# Mutating a nanobody against a Bacillaceae cupin

The target is a cupin from Bacillaceae: MEIKSLSEYQEFSETSFKKQIIFQKQESVVFKLNFMPGQALPLHKHPGTQVYLLVLEGVGEVQLEEEKKKVTTGDVIHVDGDELFAFANTGDTKTSLYVFLNKIPDERYAKNI

The starting nanobody, numbered sequentially like the target: QVQLVESGGGLVQAGGSLRLACIASGRGFDLYTVAWFRQAPGKEREFVAAIRGWTDKTYYGESVKGRFTISRDNAKNTVYLQMNRLKPEDTAVYFCAADPYGGYRPDRPENYEFWGQGTQVTVSS

A model of the two together, with the target as the first chain:
């Protein structure tokens, strides 16, 4: 059992957002993204994964392929890792995201019984 | 990779106007923060103006505020710098710079990953 406090994951930089790994396991990664105002995560993919994001604090905007949507503290977002995704802190305060990358280990677990 | 090409520089008399263009190649340029910097001979590089990706929020150096306007045309992958009421002290090489990560301080040249080759602006008295 591992217990970690998000208070240990408060690294910010004026040059770029910061990514801090919280848990790294064989089939999944959990990390925190920390954005000062105006900072962005450019368009990218996580092939073969499912991506779940929680806005821990602040506001921002997501882009999935060509569609943009505003998000705020408490929003939970799902993204298919094979799609292009971007995020920006469009507000005037710090924004943090809790991110879970999940890979389905076997198709049998994704079927109805 | 993003490549940036500046155009629109030249010789102009004091009080005149020029419009610089920064034309980008590459995907997602509309999400980039884009800035203009200038450098006169023997001087340090000076921040001129920036426009943020996503929000199009604009920023201006104190010496150009009210005279210069930065704008973006995403359909053409182009950022413009409209320079009005030009002065001899505006004479410099003007560089376009772009940053996909949106650095917190858009006036800092170290926050920009991609740079154009520059275009000369000369303002005669």
């Amino acid at each position: 059992m591992e217990i970690k406090s998000l208070s240990e994951y408060q690294e910010f930089s004026e040059t770029s957002f910061k990514k801090q790994i919280i848990f790294q396991k064989q089939e999944s990664v959990v990390f925190k993204l920390n954005f000062m105002p105006g900072q962005a995560l450019p368009l990218h993919k996580h092939p073969g994964t499912q991506v779940y994001l929680l806005v821990l604090e602040g506001v921002g905007e997501v882009q999935l392929e060509e569609e943009k949507k505003k998000v705020t503290t408490g929003d939970v977002i799902h993204v298919d890792g094979d799609e292009l995704f971007a995020f920006a802190n469009t507000g005037d305060t710090k924004t943090s995201l809790y991110v879970f990358l999940n890979k389905i280990p076997d198709e049998r677990y994704a079927k109805n019984i | 990779q993003v490549q940036l090409v500046e155009s629109g520089g030249g010789l102009v008399q004091a009080g005149g106007s020029l419009r610089l263009a920064c034309i980008a190649s590459g995907r997602g340029f509309d999400l980039y923060t884009v800035a203009w910097f200038r450098q006169a001979p023997g001087k340090e590089r000076e921040f001129v103006a920036a426009i943020r990706g996503w929000t199009d929020k604009t920023y201006y150096g104190e010496s150009v505020k009210g005279r210069f306007t930065i704008s973006r045309d995403n359909a053409k992958n182009t950022v413009y710098l409209q320079m009005n009421r030009l002065k001899p002290e505006d004479t410099a090489v003007y560089f376009c710079a772009a940053d996909p990560y949106g650095g917190y301080r858009p006036d800092r040249p170290e926050n920009y990953e991609f740079w154009g080759q520059g275009t000369q602006v000369t303002v005669s008295s």

All structures and effects described here are predictions from a structural model, unverified by experiment.

## G102L and G103S

How does the variant with G102L and G103S compare with the starting design, the first baseline, in affinity? It is predicted to fall far short.

In the baseline, G102 of the binder's CDR3 makes a backbone-to-backbone hydrogen bond with target Q39, while G103 only grazes target E14 and T15. The model cannot place the variant on the target reliably, so there are no new contacts to read. Glycine allows tight turns and close approach, and replacing both may disturb the loop, but this pair alone cannot show which mutation matters.

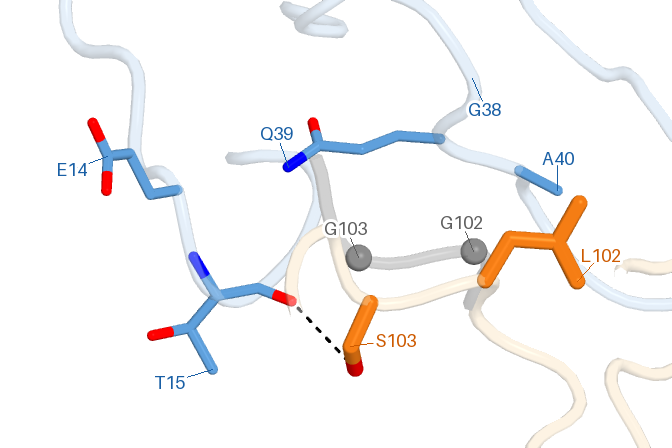
G102L and G103S near target E14, T15, G38, Q39 and A40, with old side chains in gray, new ones in orange and target residues in blue. Here and below, any dashes link polar atoms that lie close in one sampled model; the description keeps to bonds found in a majority of the models.

## T55I

Is T55I a favourable change for binding? No, it is predicted to be unfavourable, and the baseline stays.

Binder T55, in CDR2, rests against T90 in a target loop, and isoleucine does the same. The contacts therefore do not explain the loss. Isoleucine replaces threonine's hydroxyl with a larger hydrocarbon group, which may be a poorer match for a small polar neighbour.

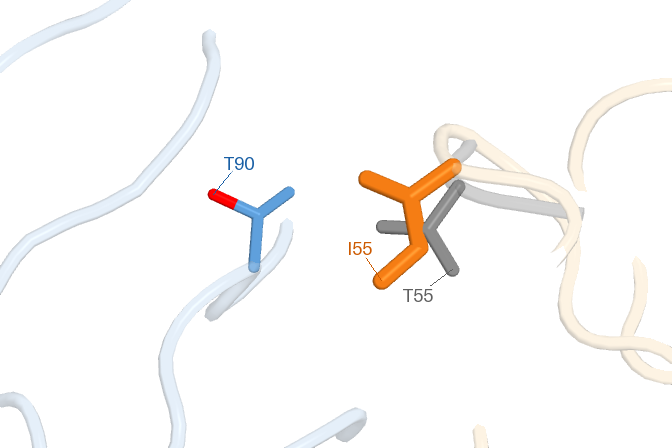
T55I beside target T90.

## N111Y

Tighter or looser binding after N111Y? Neither, really, according to the model, so the mutation is not carried forward.

Binder N111, in CDR3, lies against target T15. The larger tyrosine keeps that contact and reaches target E14 too, but the backbone hydrogen bond between binder G102 and target Q39 disappears. The gain and the loss may cancel.

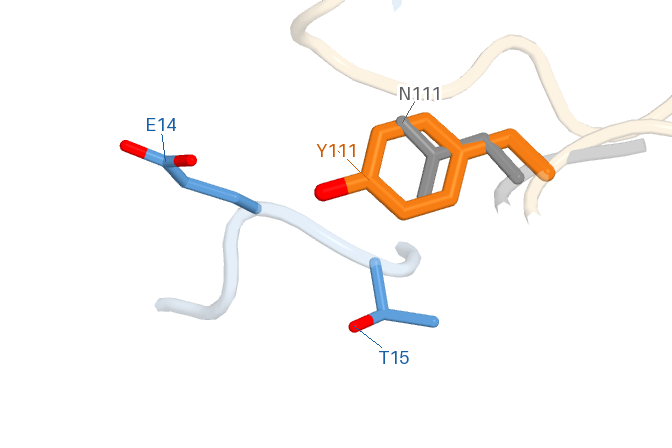
N111Y with target E14 and T15.

## G28Y

Would you keep the G28Y variant or drop it? Keep it: predicted binding improves, and it becomes the baseline.

Binder G28, in CDR1, has no side chain and only brushes target L43. Tyrosine lies against target L43 and E66 and forms a hydrogen bond to E66. A ring with a polar tip plausibly suits this patch, where a hydrophobic leucine sits near an acidic glutamate.

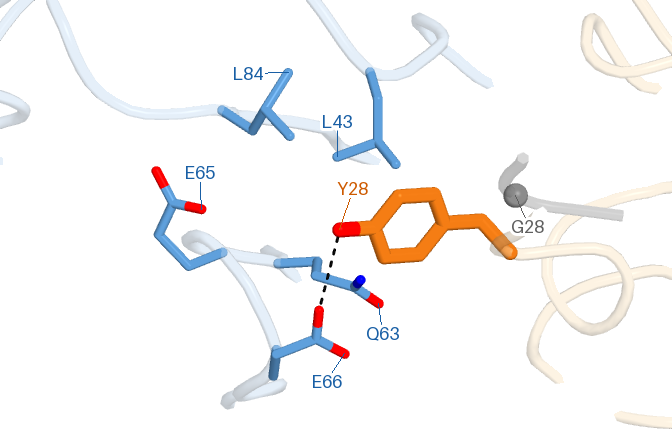
G28Y among target L43, Q63, E65, E66 and L84.

## K57N and Y104M

True or false: K57N together with Y104M weakens the binder. True, predicted binding is far weaker, and the baseline stays.

Binder K57, in CDR2, has only marginal contact with target D92. Binder Y104, in CDR3, is much more involved, lying against target E14, M36 and P37 and bonding backbone to backbone with E14. The variant has no dependable bound arrangement. Trading a flat ring for flexible methionine is the likelier cause, although the two mutations are not separated here.

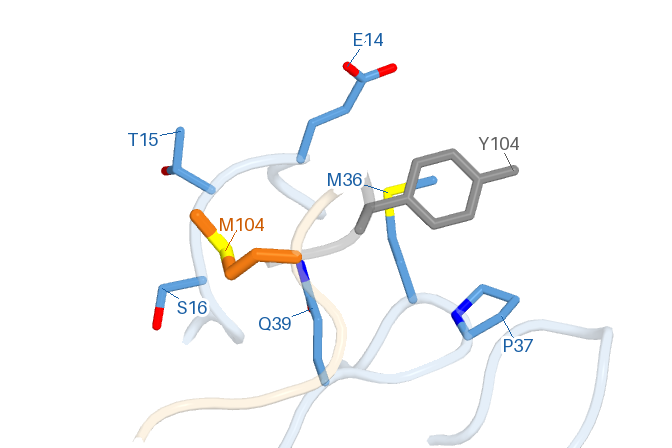
Y104M, with the variant laid onto the earlier design's pose, near target E14, T15, S16, M36, P37 and Q39.

## R52H

How does the R52H variant compare with the baseline in affinity? It falls short in the prediction and is set aside.

In this baseline, R52 of CDR2 sits against target G38. Histidine keeps the contact and makes a hydrogen bond to the G38 backbone. Elsewhere, binder W54 gains contact with target A40, binder Y104 with target Q39, and binder G103 bonds backbone to backbone with G38.

However, the backbone hydrogen bonds from binder G102 to target Q39 and from binder Y104 to target E14 are lost. The shorter side chain seems to shift how CDR3 sits, and the new contacts apparently do not repay the cost.

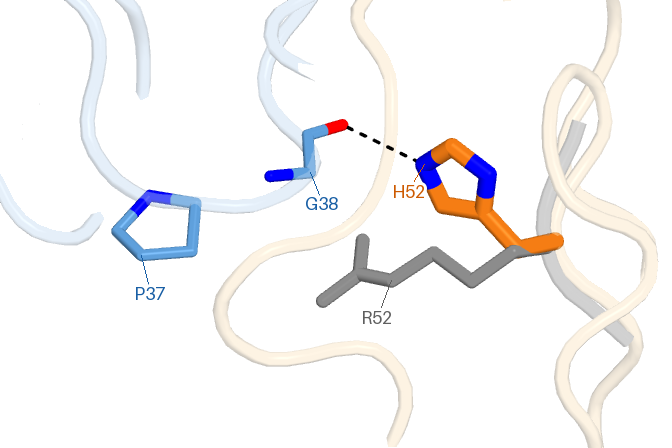
R52H beside target P37 and G38.

## G103S

Is G103S by itself favourable for binding? It is predicted to be neutral, and the baseline keeps its glycine.

Binder G103 skims target E14 and T15. Serine also comes near target G38 and Q39, but all these contacts are faint. Since a small side chain is tolerated here, the earlier failure with G102L and G103S probably stems from the leucine or from the combination.

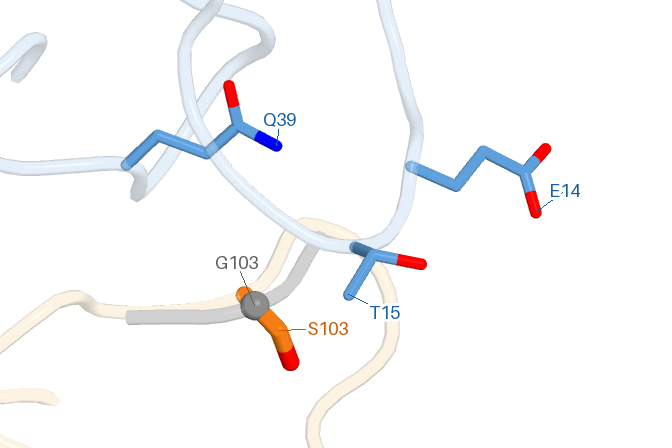
G103S near target E14, T15 and Q39.

## Y28W and G103F

Tighter or looser binding after Y28W and G103F? Much looser, the model predicts, so neither is carried forward.

Binder Y28 contacts target L43 and hydrogen-bonds to target E66, whereas binder G103 hardly meets the target. With both mutations, the model finds no convincing complex. Tryptophan lacks tyrosine's hydroxyl, and phenylalanine may crowd a position that accepts serine. Either could be responsible.

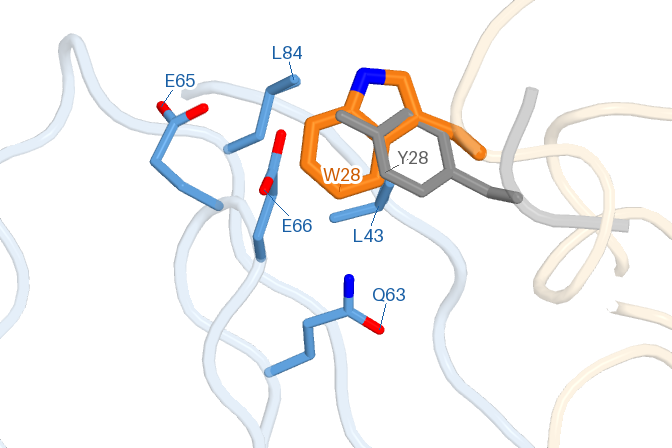
Y28W among target L43, Q63, E65, E66 and L84.

## W54F

Would you keep the W54F variant or drop it? Drop it: predicted binding suffers badly.

Binder W54, in CDR2, spreads across the target's strands, touching E61, V62, Q63, K68, A86, F87 and A88. With phenylalanine, the binder's placement becomes uncertain. The swap looks conservative, but it removes part of the ring system and the indole NH. This broad surface appears to need more than a single aromatic ring.

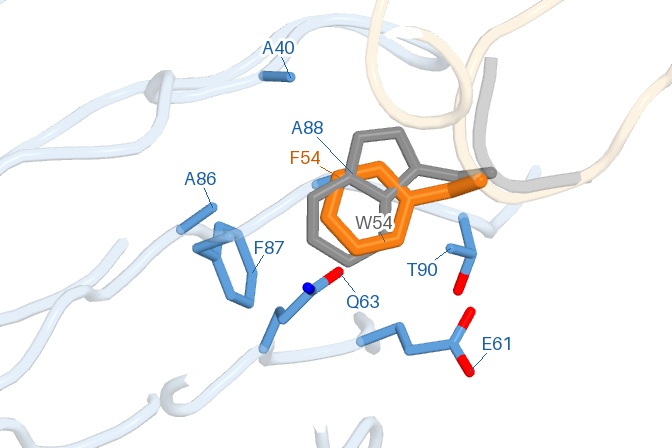
W54F with target A40, E61, Q63, A86, F87, A88 and T90.

## D30R and R52T

True or false: D30R together with R52T weakens the binder. True, and the predicted loss is large, so the baseline stays.

Binder D30, in CDR1, forms a salt bridge with target K68, and binder R52 rests on target G38. The variant cannot be positioned with confidence. Arginine at 30 would put a positive charge near a lysine, while threonine at 52 shortens a side chain that histidine already replaced poorly. Both are plausible causes, and their shares are unknown.

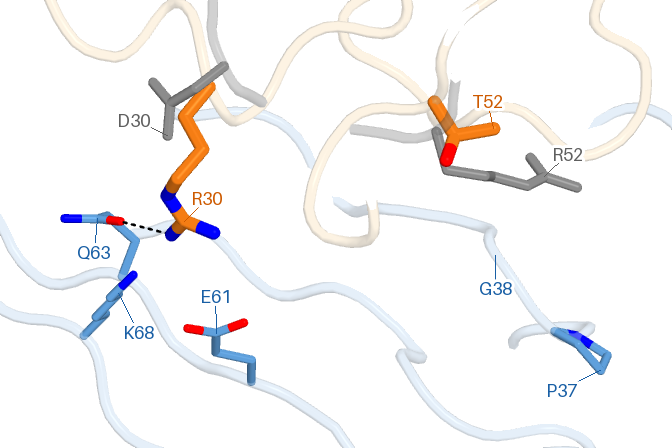
D30R and R52T near target P37, G38, E61, Q63 and K68.

## G102Q

How does the G102Q variant compare with the baseline in affinity? It is predicted to outperform the baseline, and takes its place.

Glycine's backbone hydrogen bond with target Q39 gives way to a hydrogen bond between glutamine and the backbone of target G38. Glutamine also lies along target Q39 and A40, and neighbouring binder Y101 gains contact with target S16.

Position 102 therefore has room for a side chain. A flexible one with an amide tip may suit this strand's accessible backbone better than the branched, nonpolar leucine tried earlier with G103S.

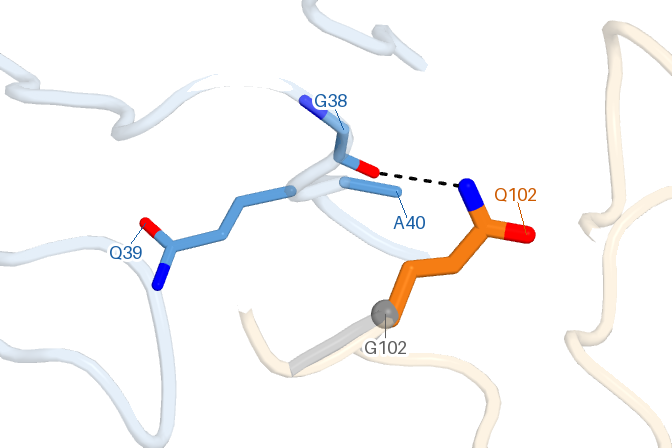
G102Q against target G38, Q39 and A40.

## Y101A

Is Y101A a favourable change for binding? No, it is predicted to be strongly unfavourable, and tyrosine stays.

Binder Y101, in CDR3, nestles against target S16, F17 and P42 and makes a backbone-to-backbone hydrogen bond with target A40. Alanine keeps that bond but loses the other contacts. This suggests that much of the position's value lies in the ring, which is a natural partner for phenylalanine and proline.

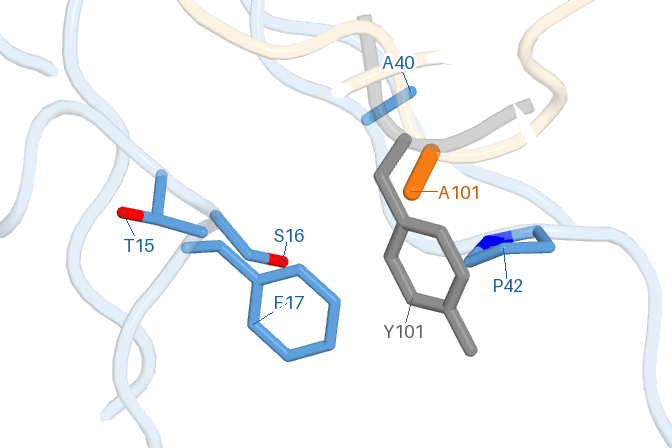
Y101A with target T15, S16, F17, A40 and P42.

## G103S alongside Q102

Tighter or looser binding after G103S, now that Q102 is next door? Neither: predicted binding is about the same, and the baseline is unchanged.

Where binder G103 only brushes target E14 and T15, serine settles against T15. That added contact apparently contributes too little to matter.

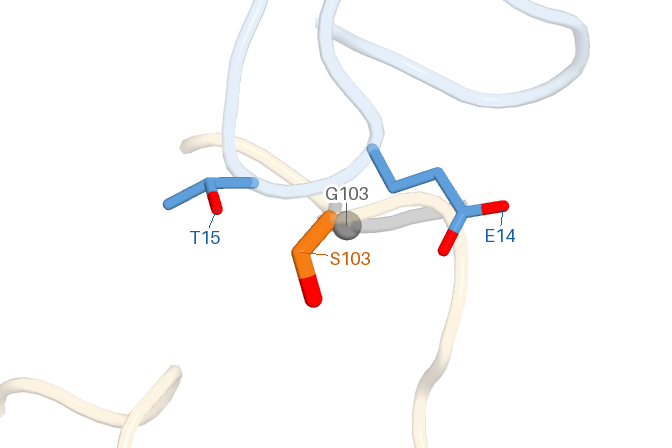
G103S beside target E14 and T15.

## Y28G and V34A

Would you keep the variant with Y28G and V34A or drop it? Keep it: predicted binding improves, and both mutations enter the baseline.

Returning to glycine gives up binder Y28's contacts with target L43, E66 and L84, including the hydrogen bond to E66, and leaves only a light touch on L43. The salt bridge between binder D30 and target K68 also goes. In exchange, binder R27 comes to lie against target L43 and L84. Position 34, in CDR1, has no lasting target contact as either valine or alanine.

R27 may take over the patch that tyrosine vacates, and A34 may change how the loop is supported from within. The contacts do not fully explain the gain, and neither mutation can be credited alone, especially as tyrosine beat glycine at 28 in an earlier baseline.

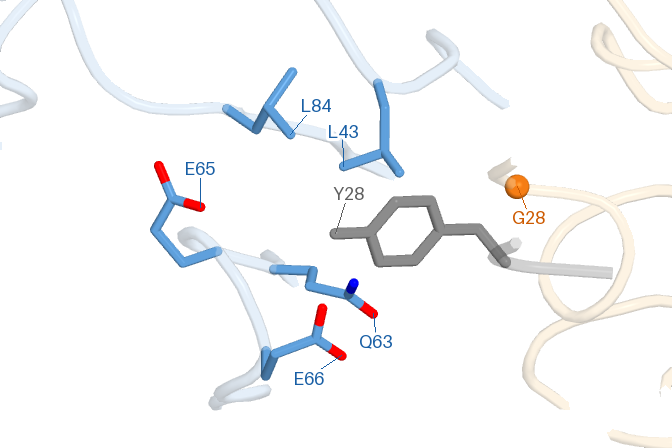
Y28G among target L43, Q63, E65, E66 and L84.

## P100W and Q102Y

True or false: P100W together with Q102Y weakens the binder. True, it is expected to bind far more weakly, and both mutations are dropped.

Binder P100, in CDR3, sits against target P42, while binder Q102 bonds to the target's G38 backbone and lies along Q39 and A40. The model yields no trustworthy complex for the variant. Large rings on both sides of Y101 may overcrowd the loop, and proline's rigidity and glutamine's amide are lost too. These effects cannot be separated.

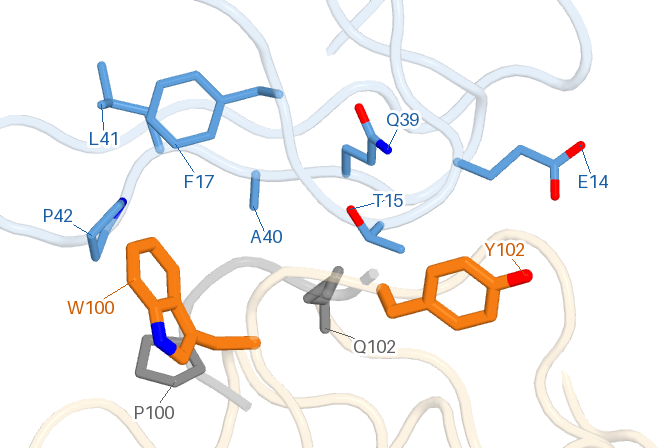
P100W and Q102Y near target E14, T15, F17, Q39, A40, L41 and P42.

## Y104H

How does the Y104H variant compare with the baseline in affinity? It is predicted to fall far short, so the baseline stands.

Binder Y104 covers target E14, M36 and P37 and shares a backbone hydrogen bond with E14. With histidine, no reliable binding position emerges. Its smaller, more polar ring probably covers the methionine and proline less well. This single mutation also supports the suspicion that Y104M hurt the earlier variant containing K57N.

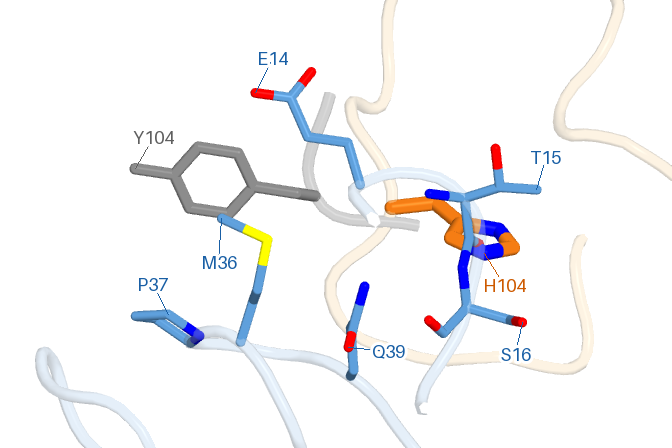
Y104H, with the variant laid onto the earlier design's pose, near target E14, T15, S16, M36, P37 and Q39.

## The final design

The best design overall is the baseline reached with Y28G and V34A: QVQLVESGGGLVQAGGSLRLACIASGRGFDLYTAAWFRQAPGKEREFVAAIRGWTDKTYYGESVKGRFTISRDNAKNTVYLQMNRLKPEDTAVYFCAADPYQGYRPDRPENYEFWGQGTQVTVSS

Because position 28 has returned to glycine, it differs from the start only by V34A and G102Q. It is predicted to bind far better than the starting design, and its interface is modelled with confidence.

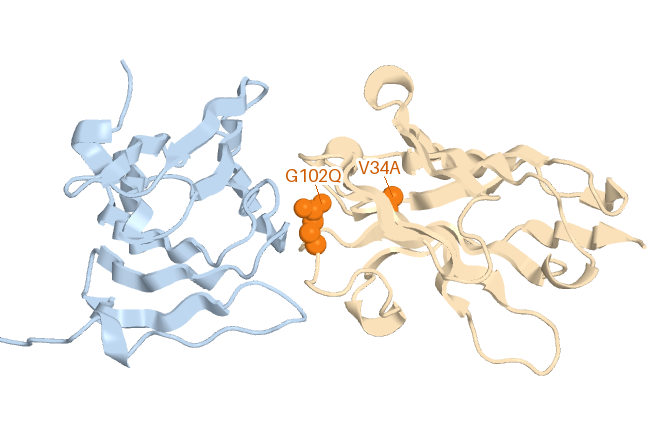
The whole final complex, with the target in pale blue, the binder in pale orange and the side chains that differ from the start as orange spheres.

## What this target wants from a binder

The predictions favour large aromatic side chains at three binder positions: W54 across the target's strands, Y101 against target F17 and P42, and Y104 over target M36 and P37. They also favour glutamine at 102, bonding to the target's G38 backbone, along with arginine over histidine at 52 and threonine over isoleucine at 55. Position 103 accepts glycine or serine, and tyrosine at 111 brings no net gain.

Around this core, binder R27 and R105 form salt bridges with target E66 and E14, and binder L31 and P100 rest on target L43 and P42, respectively, though none is tested alone. The target's L43 patch can be covered by tyrosine at 28, or by R27 when G28 and A34 are present.

Above all, the predictions argue against shrinking the rings at 54, 101 and 104. Variants with leucine or tyrosine at 102, tryptophan at 28 or 100, phenylalanine at 103, arginine at 30 or threonine at 52 also fare badly, but each carries a second mutation, so those warnings are less certain.